# Nanobody changes at a strand-and-loop surface of RlpA

The target is RlpA, a probable endolytic peptidoglycan transglycosylase from Actinomycetota, possibly a single domain of it. The site mixes hydrophobic side chains with exposed backbone groups and an acidic residue, so a binder has to cover nonpolar surface without stranding polar atoms. Every structure and outcome here comes from structure prediction, and no binding has been measured.

Target sequence: MGLPPGFASTGVTFEGVASWYGPGFEGNLTANGEIFDPSKFTAASKELPFGTWLYVEFQGRGVIVRINDRGPYADGRVIDLSQAAAEAIGMSGVGWVTIEILVKT

Starting nanobody: QVQLQESGGGLVQAGGSLRLSCAASGNILNIYLMGWYRQAPGKEREFVAAILFKDRLAYADSVKGRFTISRDNAKNTVYLQMNSLKPEDTAVYYCASILESYWGQGTQVTVSS

The predicted pose of the binder on its target:
Amino acid sequence: MGLPPGFASTGVTFEGVASWYGPGFEGNLTANGEIFDPSKFTAASKELPFGTWLYVEFQGRGVIVRINDRGPYADGRVIDLSQAAAEAIGMSGVGWVTIEILVKT
Amino acid sequence: QVQLQESGGGLVQAGGSLRLSCAASGNILNIYLMGWYRQAPGKEREFVAAILFKDRLAYADSVKGRFTISRDNAKNTVYLQMNSLKPEDTAVYYCASILESYWGQGTQVTVSS
């Protein structure tokens, strides 16, 4: 319902602790071989396939990210957001997020 | 190509239990990101439960605490244990490969009051 054109919800949601990364990683290759750009809406996941689209919501603000990287490997975290994605939802440091799996239409 | 076969549906009284099975065949190497959807007459298909990761499952709010999704990797089979069934759980239940949008043929679950 609130998704931009070109995305549909799978109905699948889960929650967990998110963190973010960016500084010190600019220009490095992500796990799927892309050049990391902290200004783009991307994210890292331990297990979700590369290219998976997610709607990530923190305290009522959401962003759509694409998985292009692996991690986080610290216990208890489910996703690492790019710097831009974390900023878009107002998340400083770590936060509890709701994640919804999307598909492109 | 993946083929999905659901089984285990039937008629059950409210408060009862059923266990659905989904046998996956074809080019299946990973039963994660698989799950169950359901469709009641006159309604849109809705999400029920999914296996996301080895240790992470997802459930629709309407079934939390009553339904349990699980897997048997050796048999390439996903299960849905449905307890405390209610008449509103009546629907055709579909097994699905969530990101690839592959669906089984469905199995009817009817919960009588």
């Amino acid at each position: 319902m609130g998704l931009p054109p070109g995305f549909a919800s799978t109905g699948v949601t889960f929650e967990g602790v998110a963190s973010w990364y960016g500084p010190g990683f600019e220009g490095n290759l992500t796990a799927n071989g892309e050049i990391f750009d902290p200004s783009k809406f991307t994210a890292a996941s331990k297990e979700l396939p590369f290219g998976t689209w997610l709607y990530v919501e923190f305290q009522g603000r959401g962003v759509i990210v694409r998985i292009n990287d692996r991690g986080p490997y610290a216990d208890g975290r489910v996703i690492d957001l790019s710097q831009a994605a974390a900023e878009a939802i107002g998340m400083s440091g770590v936060g509890w997020v709701t994640i919804e799996i999307l598909v492109k239409t | 190509q993946v083929q999905l076969q659901e089984s285990g549906g039937g008629l059950v009284q409210a408060g009862g239990s059923l266990r659905l099975s989904c046998a996956a065949s074809g080019n299946i190497l990973n039963i994660y990101l698989m799950g169950w959807y359901r469709q009641a007459p006159g309604k849109e298909r809705e999400f029920v439960a999914a296996i996301l990761f080895k240790d992470r499952l997802a459930y629709a709010d309407s079934v939390k605490g009553r339904f349990t999704i699980s897997r048997d990797n050796a048999k390439n089979t996903v299960y849905l244990q449905m307890n405390s069934l209610k008449p509103e759980d009546t629907a055709v239940y579909y097994c699905a490969s969530i990101l690839e949008s592959y669906w089984g043929q469905g199995t009817q679950v009817t919960v009588s009051s």

Numbering is sequential along each chain, with no antibody scheme applied. At the start, the binder's framework Y37 hydrogen-bonds to the backbone of target T10, and framework F47 covers target G11 and V12. CDR2 lies over target V12, F14, E47 and L48, while CDR3 reaches T10, V12 and P49. Changes always refer to the binder, and each variant is compared with the parent, the best design so far.

## A58->L

With A58->L introduced, predicted affinity holds steady. In CDR2, alanine grazes target V12 and T13, whereas leucine packs against V12 and F14. Binder R56 gains a salt bridge to target E47, but binder A50 and L52 lose V12, so gains and losses may cancel. The parent stays.

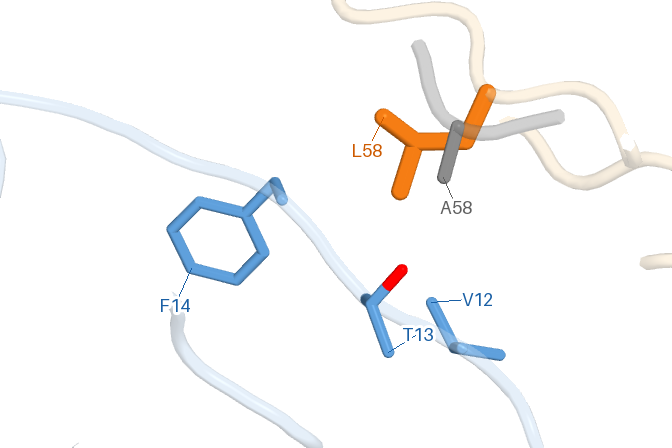
A58->L beside target V12, T13 and F14, with the old side chain gray, the new one orange and target residues blue. These views use one predicted model apiece and draw its polar contacts as dashes; the description keeps to bonds found in a majority of the models.

## F53->I

The F53->I variant is predicted to bind about as tightly as the parent, which is retained. The CDR2 phenylalanine rests on target F14, E47 and L48, while isoleucine only brushes E47. The ring's packing apparently contributes little.

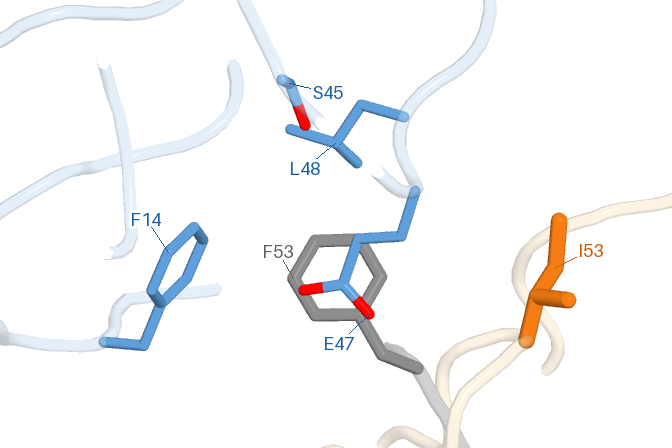
F53->I with target F14, S45, E47 and L48.

## L33->T, A50->S and A58->M

For predicted binding, L33->T, A50->S and A58->M together are strongly detrimental and are dropped. In the parent, L33 in CDR1 lightly meets target L48, P49 and I101, while A50 and A58 in CDR2 lie by V12. The variant has no reliable placement. New hydroxyls near nonpolar surface could be costly, but no single change can be blamed.

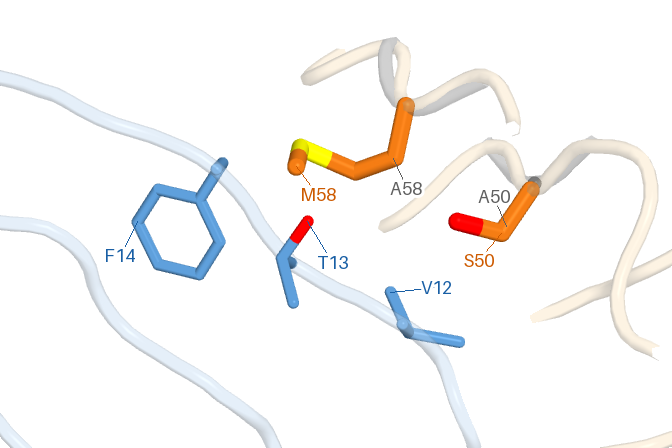
A58->M and A50->S laid onto the parent's pose, with target V12, T13 and F14.

## R56->K

Where R56->K is made, modelled affinity is preserved. Both long, basic side chains at this CDR2 position lie against target F14 and hydrogen-bond to the E15 backbone, suggesting that the guanidinium group is dispensable. Binder L52 loses target V12, and the parent is unchanged.

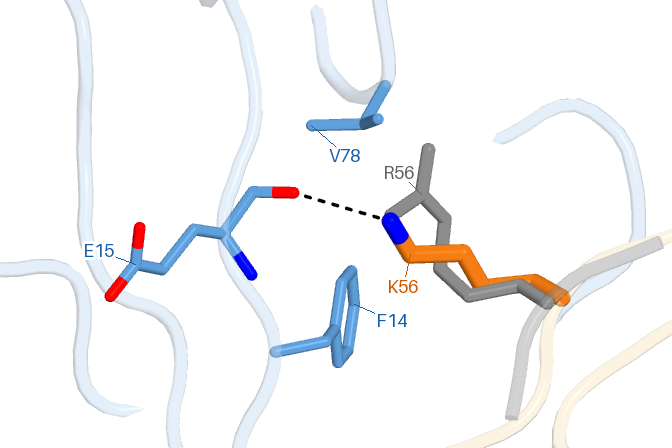
R56->K with target F14, E15 and V78.

## F53->M

It would seem that F53->M leaves predicted affinity where it was. Flexible methionine reproduces the ring's contacts with target F14, E47 and L48. As with isoleucine, the position appears tolerant of other hydrophobic shapes. F53 stays.

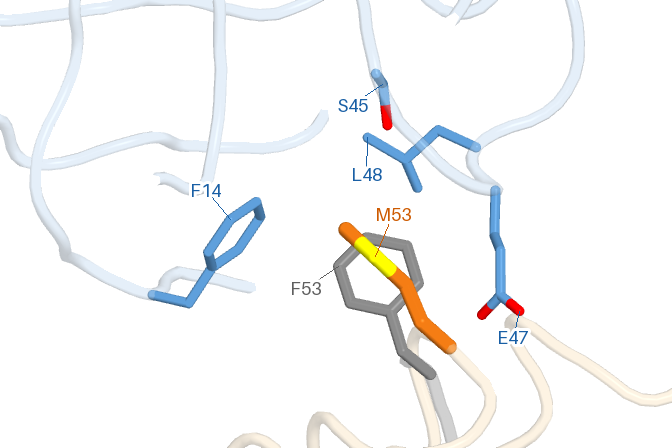
F53->M with target F14, S45, E47 and L48.

## K54->T

With K54->T introduced, predicted affinity rises. The CDR2 lysine hardly reaches target E47, despite their opposite charges. Threonine packs against E47 and makes two hydrogen bonds to it, one involving backbone. A short, well-placed polar group probably serves better than a mobile charge. This variant becomes the parent.

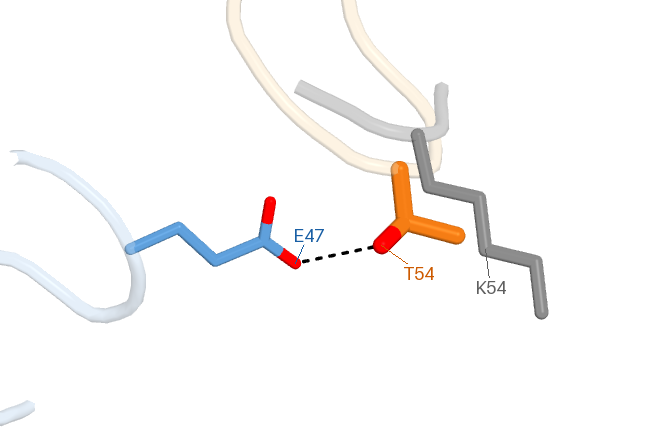
K54->T with target E47.

## A50->K, L52->Y and T54->V

The variant with A50->K, L52->Y and T54->V is predicted to bind far less tightly than the parent and is discarded. These CDR2 positions previously met target V12, F14 and E47, respectively, and no dependable pose remains. Lysine brings charge toward a nonpolar residue, tyrosine adds bulk and valine removes a hydroxyl. Any of these might be responsible.

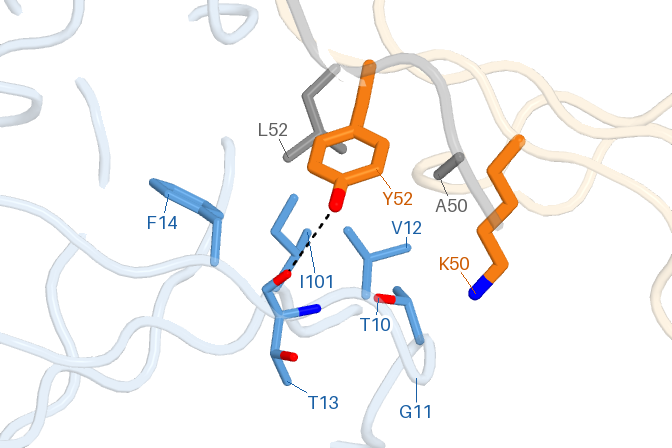
L52->Y and A50->K with target T10, G11, V12, T13, F14 and I101.

## I98->Y

For predicted binding, I98->Y is severely detrimental, so isoleucine stays. In CDR3 it fits against target T10 and V12, whereas the tyrosine variant cannot be placed with confidence. The spot may require a compact, branched shape that a phenol ring cannot supply.

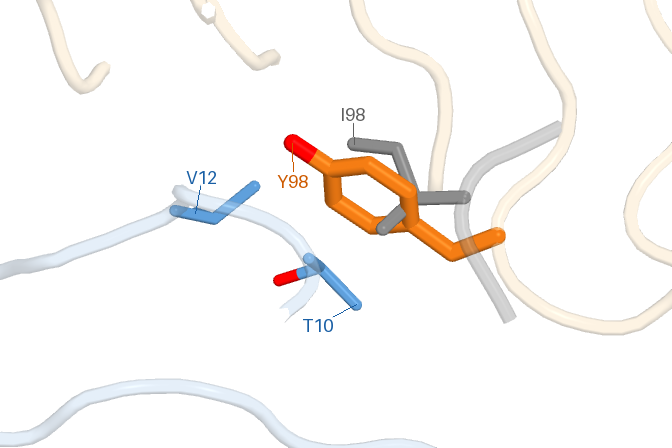
I98->Y laid onto the parent's pose, with target T10 and V12.

## R56->Y, I98->L and L99->I

Where R56->Y, I98->L and L99->I are made, modelled affinity falls steeply, and the parent stands. The original residues meet target F14 and E15, T10 and V12, and P49, respectively. The variant's pose is too uncertain to interpret. Even the CDR3 isomer swaps move a branch point and could disturb the fit, though their effect is inseparable from that of Y56.

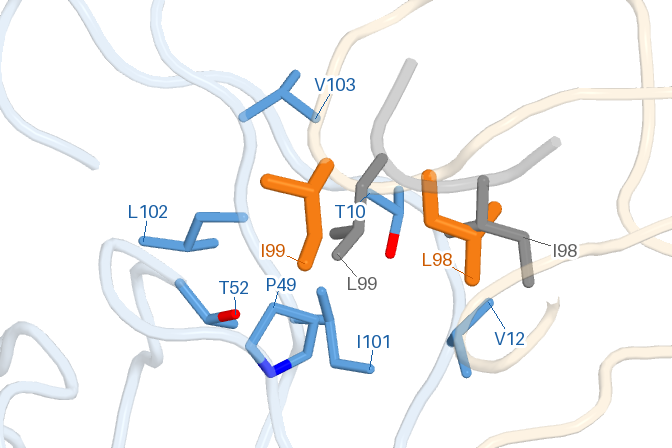
L99->I and I98->L with target T10, V12, P49, T52, I101, L102 and V103.

## Y32->D, D55->G and R56->W

It would seem that Y32->D, D55->G and R56->W leave predicted affinity higher, and all three are carried forward. In CDR1, aspartate gives up tyrosine's contact with target P49. In CDR2, G55 skims target E47, where D55 had no stable contact. W56 keeps target F14, adds V12 and E47, and trades the E15 hydrogen bond for a backbone hydrogen bond with E47. Binder L52 gains P49, while A50 loses V12.

The broad indole plausibly suits this mixed surface, and removing D55 may ease repulsion near E47, but neither effect is isolated.

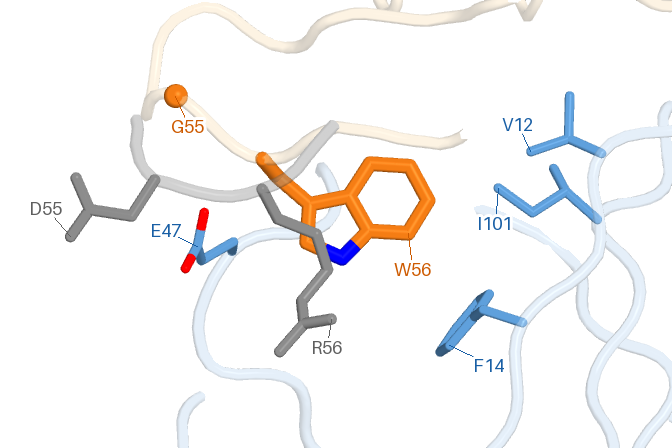
R56->W and D55->G with target V12, F14, E47 and I101, the old binder laid onto the new pose.

## L52->M, T54->Y and W56->Y

With L52->M, T54->Y and W56->Y introduced, predicted affinity drops sharply, and the set is rejected. M52 keeps target E47 and exchanges P49 for L48. Y54 only grazes E47, and Y56 retains just F14, although binder A50 recovers V12. Losing the hydrogen bonds to E47 from both 54 and 56 is a likely cause.

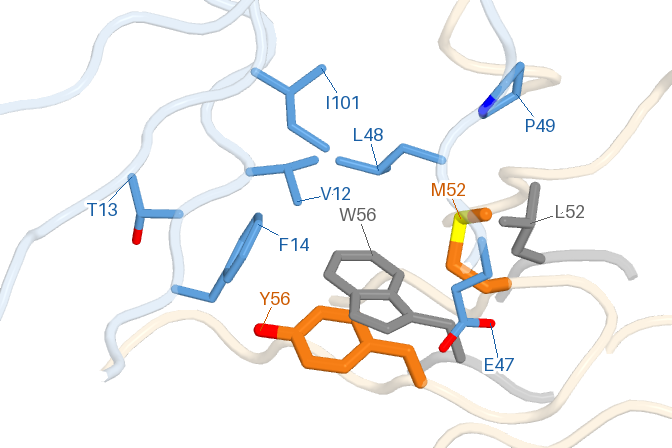
W56->Y and L52->M with target V12, T13, F14, E47, L48, P49 and I101.

## L52->T

The L52->T variant is predicted to bind more tightly and becomes the parent. Leucine presses on target E47 and P49, while threonine sits lightly by E47, L48 and P49. Binder D32 gains P49 and A50 regains V12, but T54 loses its packing on E47 and W56 loses V12. A small, uncharged residue may let its neighbours settle, though the contacts alone do not explain the gain.

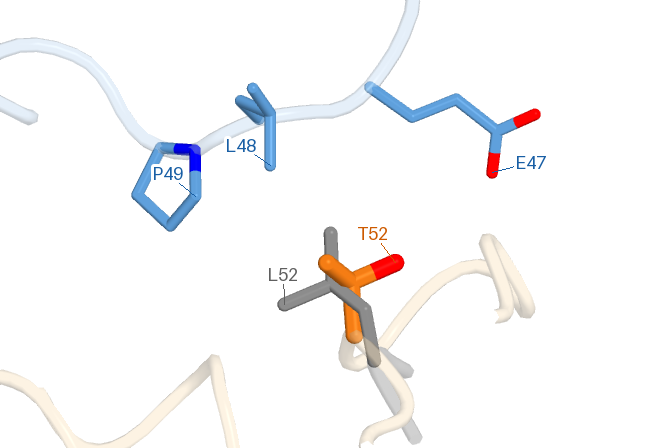
L52->T with target E47, L48 and P49.

## L33->G

For predicted binding, L33->G is highly detrimental, and leucine is kept. It makes only glancing contact with target P49 and I101, yet no credible pose survives its removal. Direct contacts do not account for this, so leucine may be supporting the binder's own loops.

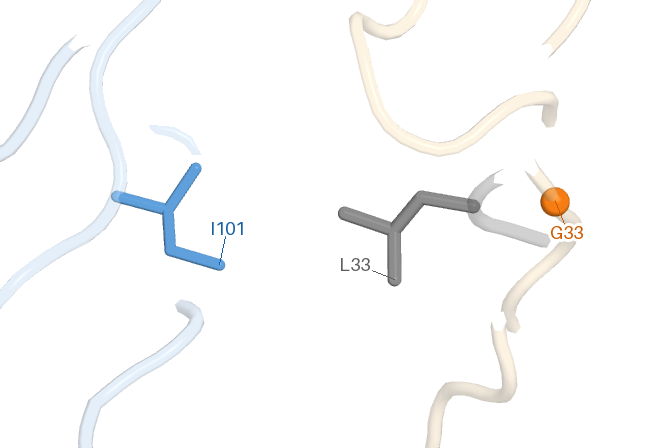
L33->G laid onto the parent's pose, with target I101.

## D32->V, L33->F and L99->F

Where D32->V, L33->F and L99->F are made, modelled affinity declines greatly, so none is adopted. V32 still meets target P49, F33 packs more fully on I101, and F99 keeps target P49 and T52. However, binder T54 loses its hydrogen bond to E47. The added bulk may shift CDR2 away from that partner.

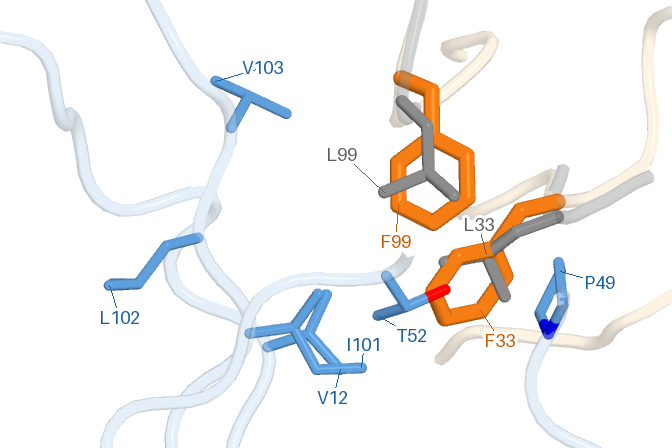
L99->F and L33->F with target V12, P49, T52, I101, L102 and V103.

## I98->M

It would seem that I98->M leaves predicted affinity lower, so the parent remains. Isoleucine's packing on target T10 and V12 gives way to faint contact with these and V103. Binder W56 regains V12 but loses its backbone hydrogen bond with E47, A50 loses V12, and L99 loses target T52. Hydrophobicity without the branched shape appears insufficient.

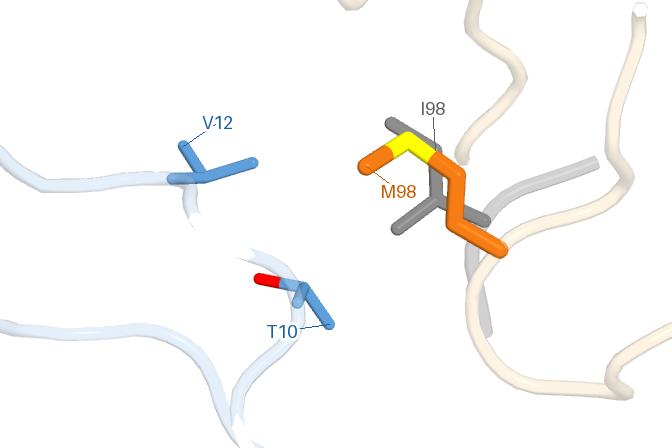
I98->M with target T10 and V12.

## I98->Q

With I98->Q introduced, predicted affinity plunges, and the change is dropped. No trustworthy pose replaces isoleucine's fit against target T10 and V12. Glutamine lacks that shape and brings a polar amide, which may be why it fares worse than methionine.

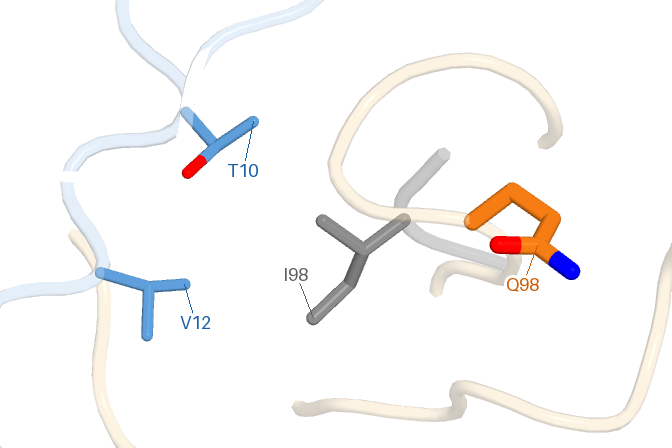
I98->Q laid onto the parent's pose, with target T10 and V12.

## T52->D

The variant with binder T52->D is predicted to bind much less tightly than the parent and is not kept. Threonine lies close to target E47, L48 and P49, while the aspartate variant has no well-defined pose. A carboxylate here would probably repel E47 and be costly to bury.

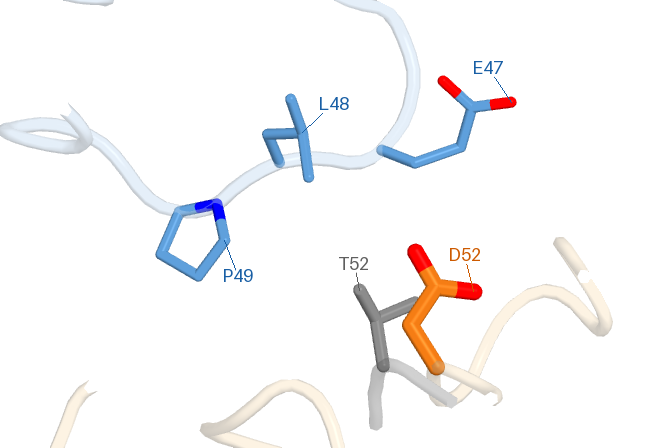
Binder T52->D with target E47, L48 and P49.

## The resulting design

The best design overall carries Y32->D, L52->T, K54->T, D55->G and R56->W. Its interface is modelled with confidence, and it is predicted to bind far better than the starting nanobody.

Final sequence: QVQLQESGGGLVQAGGSLRLSCAASGNILNIDLMGWYRQAPGKEREFVAAITFTGWLAYADSVKGRFTISRDNAKNTVYLQMNSLKPEDTAVYYCASILESYWGQGTQVTVSS

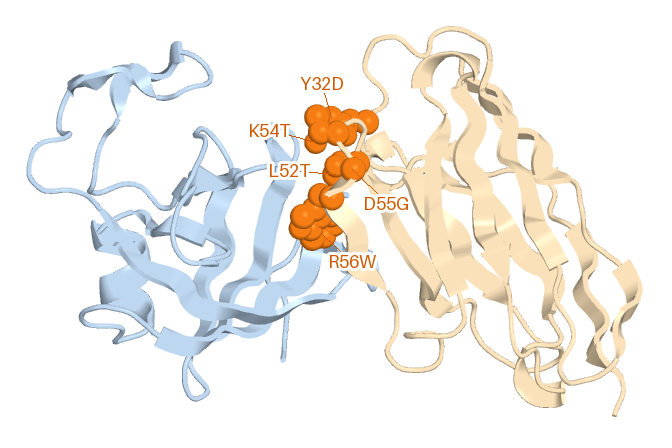
The final complex, with the target pale blue, the binder pale orange and side chains that differ from the start as orange spheres.

## What this target wants

The predictions favor close nonpolar cover of target T10 to V12, supplied by binder F47, A50 and especially I98, with Y37 hydrogen-bonding to the T10 backbone. Binder L99 covers target P49 and T52, and D32 also rests on P49.

At target E47, they favor hydrogen bonds from a short hydroxyl residue at binder 54 and from W56, whose broad side chain spans target F14, E47, L48 and I101. Binder 52 does best small and uncharged, while 53 and 58 tolerate the hydrophobic replacements tried singly.

The predictions argue against an acid at binder 52, removing the L33 side chain, putting aromatic, unbranched or polar residues at 98, and adding bulk at the cost of the hydrogen bonds to target E47.